# A helical minibinder against an Ig-like domain of contactin-1

The target was an Ig-like C2-type domain of human contactin-1: PTFEMNPMKKKILAAKGGRVIIECKPKAAPKPKFSWSKGTEWLVNSSRILIWEDGSLEINNITRNDGGIYTCFAENNRGKANSTGTLV

The starting design was a minibinder of 93 residues: SALIRRLFRAAKRIIKKIDAKVQKMEGKELEKALKLMGSIAFNVMRARRAKSFRDKLRYMRNAFRFLIKAARHAGVPEKDAREALRLAREGSQ

A model of the two together, with the target as the first chain:
Amino acid sequence: PTFEMNPMKKKILAAKGGRVIIECKPKAAPKPKFSWSKGTEWLVNSSRILIWEDGSLEINNITRNDGGIYTCFAENNRGKANSTGTLV
Amino acid sequence: SALIRRLFRAAKRIIKKIDAKVQKMEGKELEKALKLMGSIAFNVMRARRAKSFRDKLRYMRNAFRFLIKAARHAGVPEKDAREALRLAREGSQ
Repeated sequence: PTFEMNPMKKKILAAKGGRVIIECKPKAAPKPKFSWSKGTEWLVNSSRILIWEDGSLEINNITRNDGGIYTCFAENNRGKANSTGTLV
Repeated sequence: SALIRRLFRAAKRIIKKIDAKVQKMEGKELEKALKLMGSIAFNVMRARRAKSFRDKLRYMRNAFRFLIKAARHAGVPEKDAREALRLAREGSQ
């Protein structure tokens, strides 16, 4: 996979109490497996945080603690790539 | 291992300081910072998944090398990242 032509948005704006969807759309064939981190911790599916099959990360009920650096990891049998943005 | 946990905590603490600066960056300054932070995240996540103590330390050494660059770029003191790198190197011996 590669993010060369389609990196994550560098700044993602979100309102407290709102919902944000962060797209992760690398160029890849075959379709990659996606994972996400915030800082140095893996994100996992929960009632508030959802990782979609298309790679998108959804965060509901935003708080100040959700601000920070998010990284999408994409991997298939052809390789791996990552892209990073900050939630403000 | 106590050393590995200490290194993860140090990385988390330093990243938090850099993140505060990144929040105020724009344009090419922000782009460079995010590329460095991505390299840090990649190595820390590989360290978390690595099965051997040696591999965990190797990934963490890489992560701290990028953290030093990110700290310099962001105007955050480099001392903590350099000390953590030293500890990771000593643990490899």

The site lay mostly on the target's β-strands. Ile69, Thr71 and Phe73 ran along one strand, flanked on one side by Ser37 and a loop bearing Gly39, Thr40, Glu41 and Trp42. On the other side lay Lys80, the stretch from Thr84 to Leu87, and the lysine pair Lys10 and Lys11. The binder met this surface with its first two helices and the loop between them.

All structures and binding outcomes described here were predicted by computation rather than measured. Each step compared one mutation with the reference, the best design up to that point.

## 1. Asp19Glu

Asp19, in the binder's first helix, rested against target Gly68 and Ile69. Lengthening it to glutamate was favored by the calculation, and the variant became the reference. Glu19 kept both contacts and added a hydrogen bond to the backbone of Ile69. The gain may have come from that bond, or simply from removing a short, charged side chain that sat poorly beside a nonpolar one.

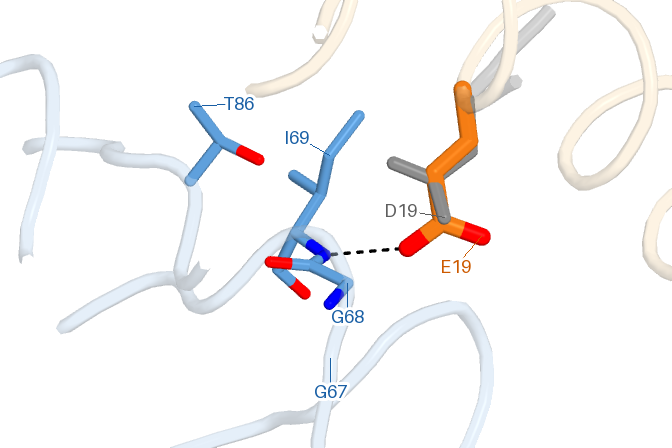
Asp19Glu, with the old side chain in gray, the new one in orange, and target Gly67, Gly68, Ile69 and Thr86 in blue. Dashes in these pictures mark polar contacts in a single prediction; the text follows the consensus of the predictions, so the two can differ.

## 2. Met45His

Met45, in the binder's second helix, lay across target Ser37, Thr40, Glu41, Trp42 and Phe73. Histidine in its place was expected to reduce affinity and was not retained. His45 touched only the aromatic pair, Trp42 and Phe73. Its shorter, stiffer side chain probably could not follow the surface as methionine had.

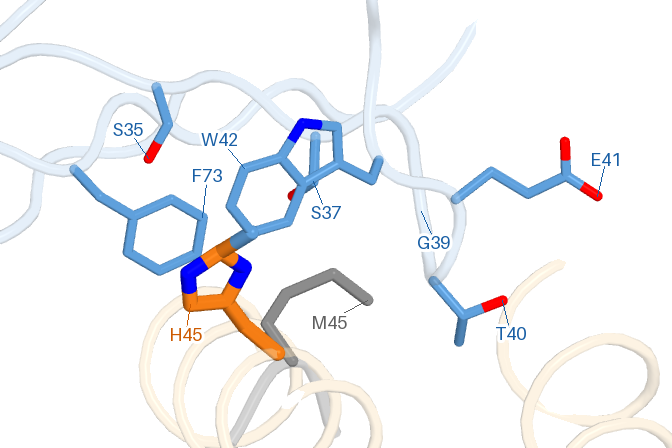
Met45His beside target Ser37, Thr40, Glu41, Trp42 and Phe73.

## 3. Met45Arg

The same methionine, which spanned the target's Thr40 loop and Phe73, was changed to arginine. The mutation was computed to be unfavorable. Arg45 stayed against target Trp42 and Phe73 and formed a hydrogen bond to Ser35, but gave up Ser37, Thr40 and Glu41. Binder Leu30 also parted from target Lys10. The new polar contact apparently did not repay the lost packing.

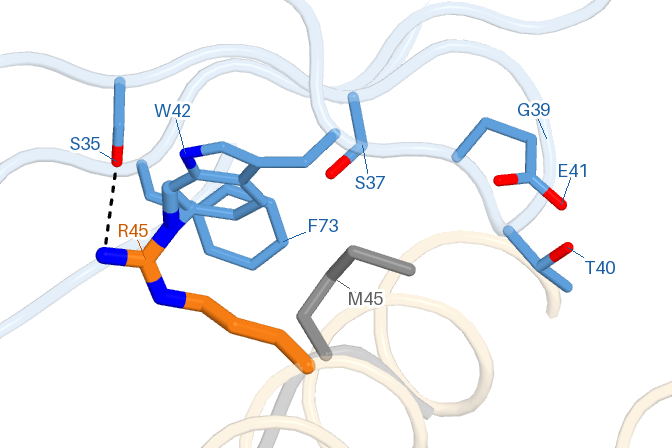
Met45Arg with target Ser35, Ser37, Thr40, Trp42 and Phe73.

## 4. Leu34Glu

In the reference, Leu34 of the binder's second helix was seated against target Lys10, Thr84 and Gly85. Glutamate here was strongly disfavored by the calculation. Glu34 nevertheless kept those neighbors and formed hydrogen bonds to the backbone and side chain of target Thr86. Elsewhere, binder Glu19 lost target Gly68, and binder Met45 lost target Ser37. The likely cost was stripping water from a carboxylate in a place suited to a hydrocarbon, a penalty that hydrogen bonds often fail to recover.

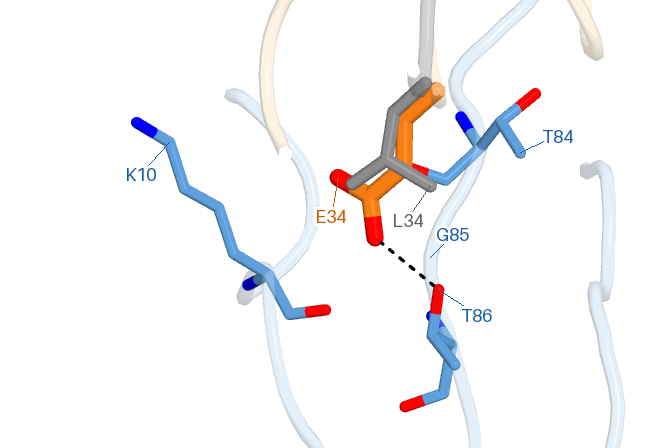
Leu34Glu among target Lys10, Thr84, Gly85 and Thr86.

## 5. Ala88Leu

Ala88, in the binder's fourth helix, had no lasting contact with the target. Its replacement by leucine was computed to be neutral, and the reference stood. Leu88 was likewise out of contact, so its added nonpolar surface presumably had nothing on the target to cover. A new contact between binder Val22 and target Thr86 brought no evident benefit.

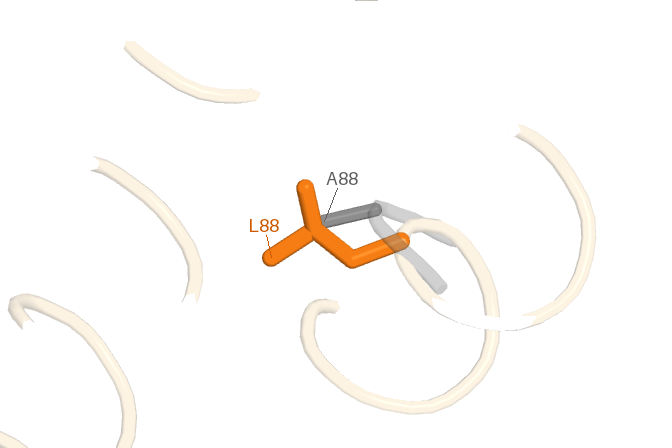
Ala88Leu, with no target residue near enough to be drawn.

## 6. Glu26Asp

Glu26, in the loop between the binder's first two helices, only grazed target Lys11. Shortening it to aspartate was expected to leave affinity about the same, and glutamate was kept. Asp26 made no persistent contact, and the backbone hydrogen bond between binder Gln23 and target Lys11 disappeared. Neither interaction seems to have contributed much.

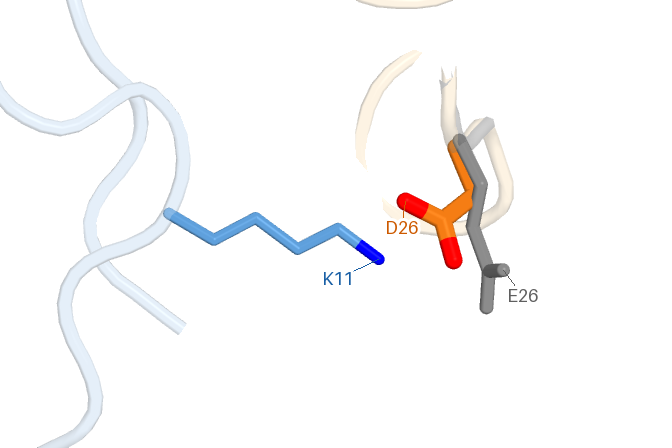
Glu26Asp near target Lys11.

## 7. Leu30Phe

Binder Leu30, early in the second helix, leaned on target Lys10 and Lys11. The calculation disfavored phenylalanine at this position. Phe30 held both lysines and reached target Thr86, while binder Ile15 and Phe42 gained contacts with target Thr40 and Asn82, respectively. However, binder Glu19 lost target Gly68, binder Leu34 lost target Thr84, and binder Gln23 lost its backbone hydrogen bond to target Lys11. The larger ring may have shifted the binder at the expense of its neighbors' fit.

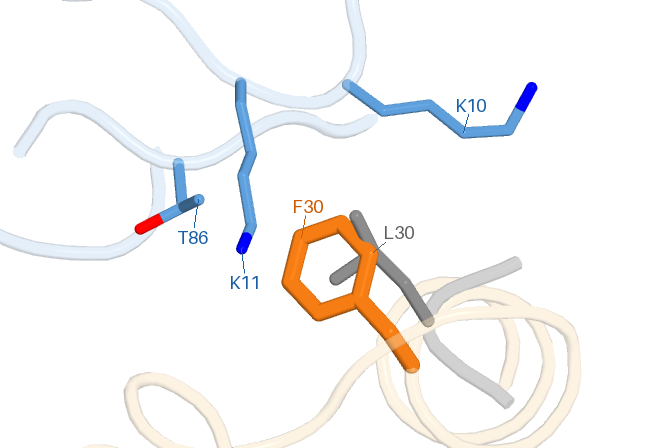
Leu30Phe with target Lys10, Lys11 and Thr86.

## 8. Leu34Ala

Binder Leu34 was cut back to alanine, removing most of the side chain that met target Lys10, Thr84 and Gly85. This was expected to reduce affinity greatly. The binder could no longer be placed on the target with confidence, so no new contacts could be assigned. Since alanine introduced no charge, the result suggested that the leucine's bulk itself helped anchor the complex.

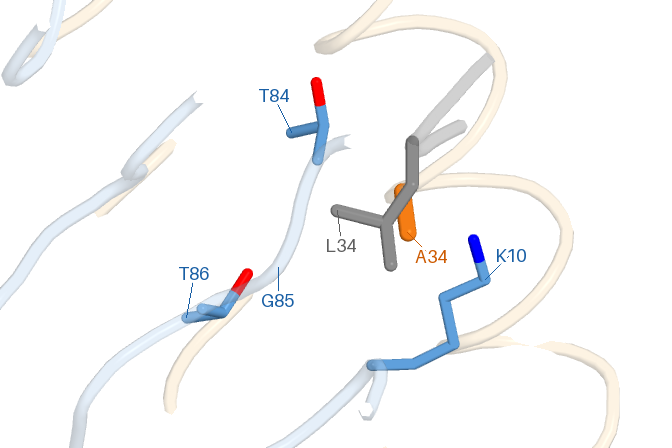
Leu34Ala, shown with target Lys10, Thr84, Gly85 and Thr86.

## 9. Leu34Gln

Glutamine, uncharged and of roughly similar size, replaced binder Leu34 in its seat on target Lys10, Thr84 and Gly85. The exchange was computed to be highly unfavorable. Gln34 lay against Lys10 and Thr84 and formed hydrogen bonds to the Lys10 backbone and to target Thr86, but it left Gly85, and binder Glu19 lost target Gly68. Even without a charge, a polar group seemed a poor substitute for nonpolar packing here.

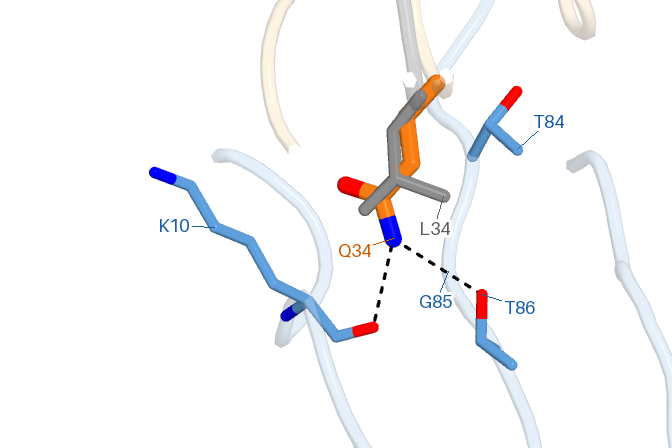
Leu34Gln beside target Lys10, Thr84, Gly85 and Thr86.

## 10. Met45Phe

Binder Met45, whose partners included the target's aromatic Trp42 and Phe73, was itself given an aromatic side chain. Phenylalanine was disfavored by the calculation. Phe45 met both rings and target Ser35, but not Ser37, Thr40 or Glu41. Binder Ile15 gained target Thr40, and binder Leu30 lost target Lys10. Hydrophobicity alone was apparently insufficient, and methionine's slender, flexible shape probably mattered too.

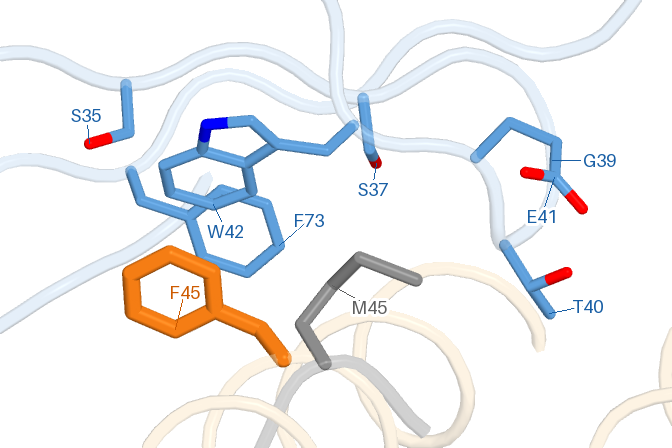
Met45Phe among target Ser35, Ser37, Thr40, Trp42 and Phe73.

## 11. Gln23Leu

Gln23, at the end of the binder's first helix, made a backbone hydrogen bond to target Lys11. Leucine was neither favored nor disfavored by the calculation and was not carried forward. Leu23 settled against target Gly68 and Thr86 without that bond, and binder Ile15 reached target Thr40. The position seemed able to trade a polar contact for a nonpolar one of similar worth.

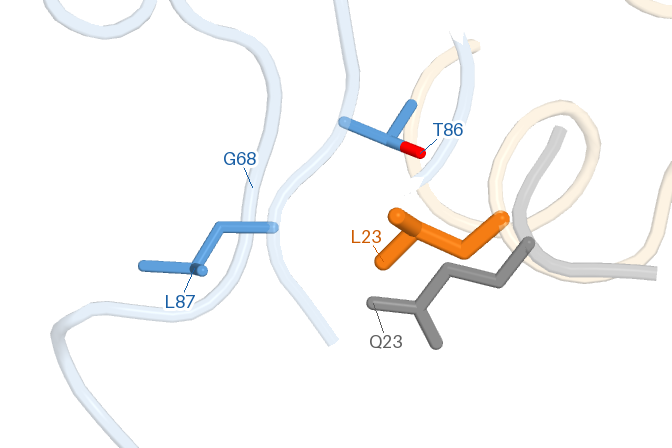
Gln23Leu with target Gly68, Thr86 and Leu87.

## 12. Lys12Arg

Lys12, in the binder's first helix, made only glancing contact with target Thr40. With arginine there, no real change in affinity was expected, and lysine stayed. Arg12 formed a salt bridge with target Glu41, while binder Glu19 lost target Gly68. The bridge may have added little because binder Arg48 already paired with the same carboxylate.

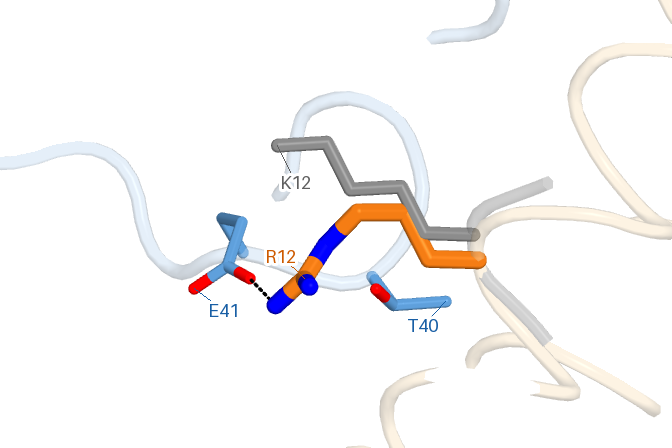
Lys12Arg near target Thr40 and Glu41.

## 13. Glu31Lys

Glu31, in the binder's second helix, lay alongside target Lys10, and mutation to lysine reversed its charge. The effect was computed to be negligible, leaving the reference unchanged. Lys31 lay against the same target residue. This contact probably depended on the hydrocarbon portions of the side chains more than on their charged tips.

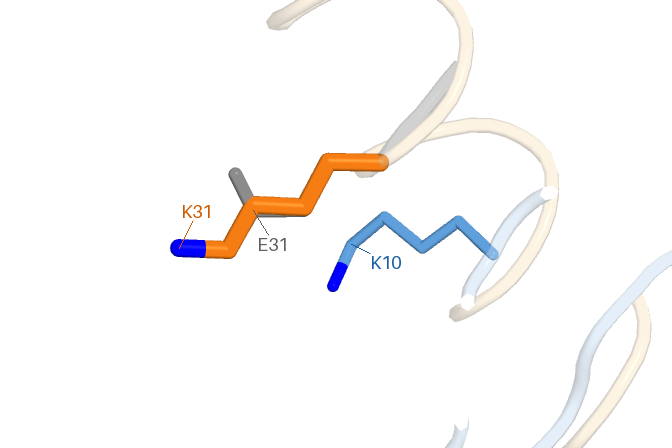
Glu31Lys beside target Lys10.

## 14. Met45Asn

Asparagine put a small amide where binder Met45 had covered target Ser37, Thr40, Glu41, Trp42 and Phe73. The mutation was expected to reduce affinity. Of those partners Asn45 retained only Trp42, although binder Ile15 gained a contact with target Thr40. The side chain was most likely too short and polar to span the patch.

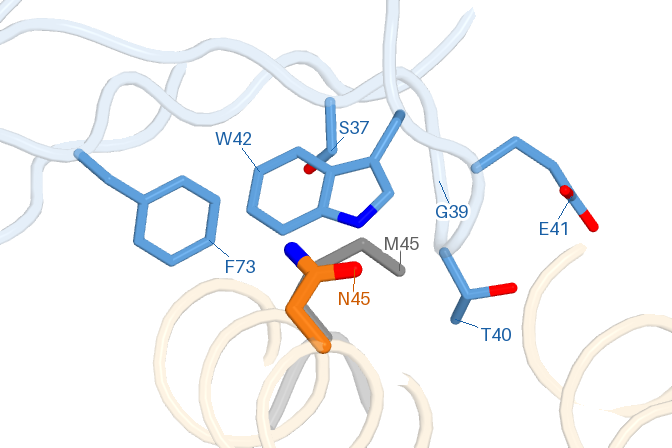
Met45Asn with target Ser37, Thr40, Glu41, Trp42 and Phe73.

## 15. Met45Glu

Glutamate, closer to methionine in length, replaced binder Met45 between the target's Thr40 loop and Phe73. The calculation disfavored it. Glu45 touched only target Trp42 and Phe73, and target Glu41 switched its salt bridge from binder Arg48 to binder Lys12. As with the other replacements here, lost packing on Ser37, Thr40 and Glu41 offered the simplest explanation.

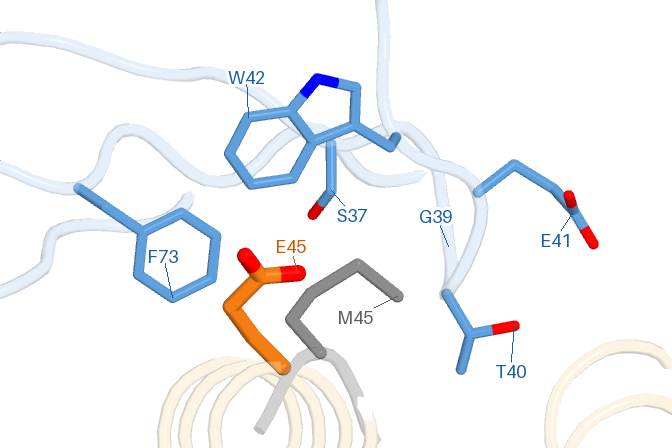
Met45Glu beside target Ser37, Thr40, Glu41, Trp42 and Phe73.

## 16. Leu34Phe

Binder Leu34, lodged against target Lys10, Thr84 and Gly85, was enlarged to phenylalanine. A large reduction in affinity was expected. Yet Phe34 kept all those partners and added target Thr86, while binder Ile15 gained target Thr40 and binder Glu19 lost target Gly68. The contacts did not explain so great a penalty. Taken with the other variants, it suggested a need for leucine's size and shape as well as its nonpolar character.

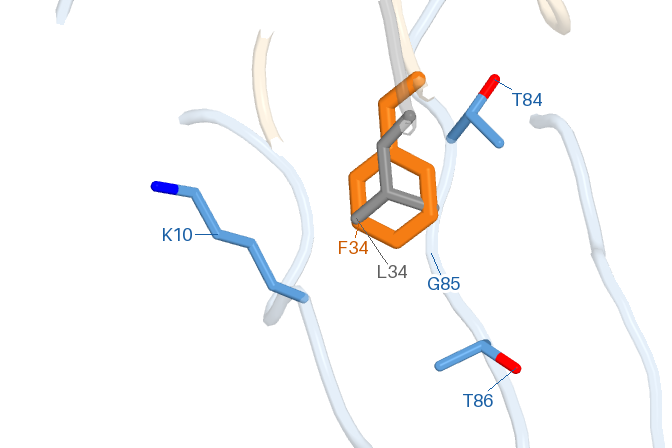
Leu34Phe among target Lys10, Thr84, Gly85 and Thr86.

## 17. Ile15Phe

Ile15, in the binder's first helix, scarcely reached target Thr40 in the reference. Phenylalanine was strongly favored by the calculation and joined Glu19 in a new reference. Phe15 lay against target Gly39, Thr40 and Ile69. The ring probably filled a space between loop and strand that isoleucine had left open, helped by the close approach that a glycine allows.

The surrounding contacts also changed. Binder Lys12 formed a salt bridge with target Glu41, and binder Leu34 reached target Ile69. Binder Gln23 lost its backbone hydrogen bond to target Lys11, and binder Leu30 and Ala41 withdrew from target Lys10 and Thr71, respectively.

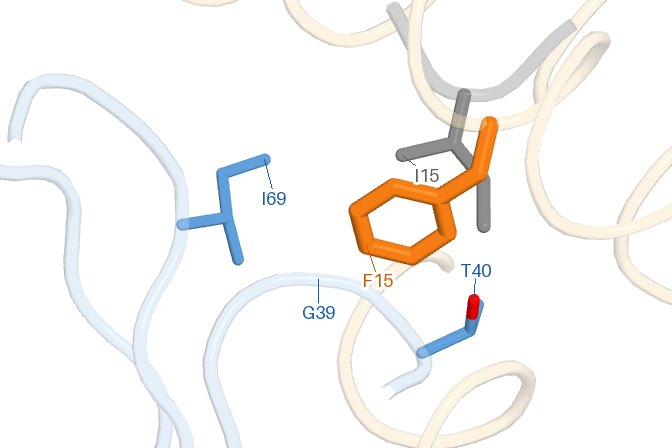
Ile15Phe with target Gly39, Thr40 and Ile69.

## 18. Arg46Glu

Arg46, in the binder's second helix, lay against target Lys80, which was also positively charged. Glutamate at this position was expected to enhance affinity, and the reference was updated to include it. Glu46 formed a salt bridge with Lys80, so a repulsion had probably become an attraction. This apparently outweighed the approach of binder Arg49 to the same lysine and the loss of a salt bridge that binder Glu26 had by then made with target Lys11.

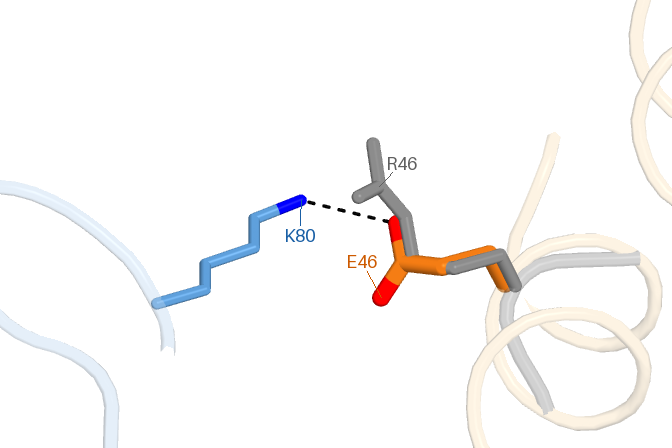
Arg46Glu beside target Lys80.

## 19. Glu19Gly

Binder Glu19 rested on target Gly68 and Ile69 and was hydrogen-bonded to the Ile69 backbone. Removing its side chain by mutation to glycine was computed to be about neutral, and glutamate remained in the reference. Gly19 only brushed Ile69. Binder Gln23 recovered its backbone hydrogen bond to target Lys11, and binder Leu34 exchanged target Ile69 for Thr84. The glutamate's hydrogen bond thus appeared dispensable, at least with Phe15 and Glu46 present, and the gain in step 1 may have owed more to the removal of aspartate.

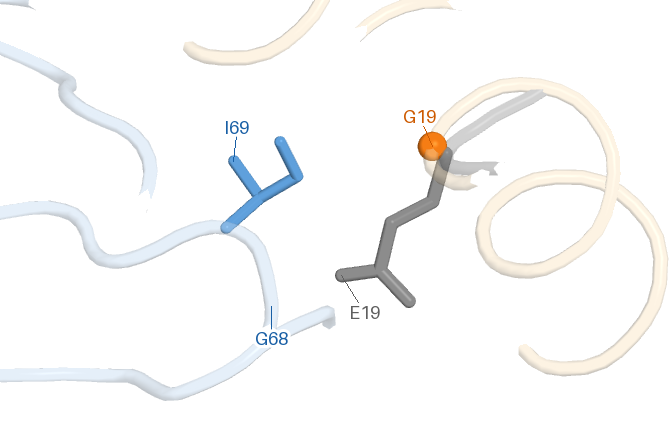
Glu19Gly near target Gly68 and Ile69.

## The final design

The best design of the series carried Ile15Phe, Asp19Glu and Arg46Glu. It was strongly favored over the start by the calculation, and its interface was predicted with confidence.

Its sequence was: SALIRRLFRAAKRIFKKIEAKVQKMEGKELEKALKLMGSIAFNVMEARRAKSFRDKLRYMRNAFRFLIKAARHAGVPEKDAREALRLAREGSQ

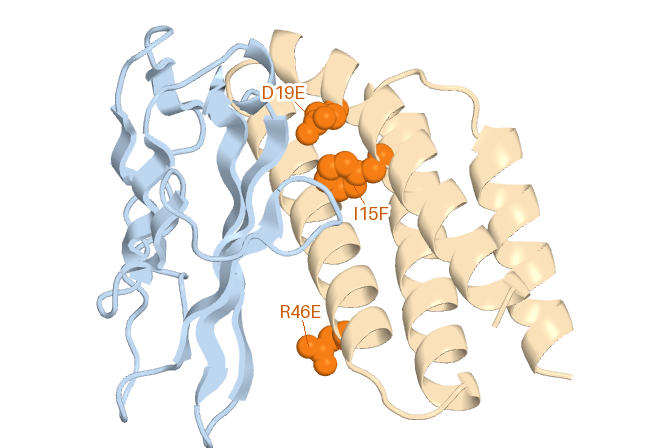
The whole final complex, with the target in pale blue, the binder in pale orange, and the side chains that differ from the start as orange spheres.

## What the target asks of a binder

The predictions favored an interface carried by three nonpolar binder side chains, each with its own shape. Position 15 did better with an aromatic ring reaching target Gly39, Thr40 and Ile69. Position 34 called for leucine against target Lys10, Ile69 and Gly85, and the smaller, larger, polar and charged alternatives tried were all heavily penalized. Position 45 preferred methionine, the only residue tried that covered target Ser37, Thr40 and Glu41 together with Trp42 and Phe73.

Around these, the calculation favored an acidic residue at binder position 46, facing target Lys80, and leucine over phenylalanine at position 30. Binder Lys12 and Arg48 paired with target Glu41 in the final model, though neither charge was tested by removal. At binder position 19, glutamate was preferred to aspartate, but glycine later served about as well. Positions 12, 23, 26, 31 and 88 each tolerated the one substitution tried.

The predictions argued against polar groups at the nonpolar anchors, aromatic rings at binder positions 30, 34 and 45, and a positive charge at position 46. Added contacts were an unreliable guide on their own, since several variants gained hydrogen bonds or packing partners and were still expected to bind more weakly.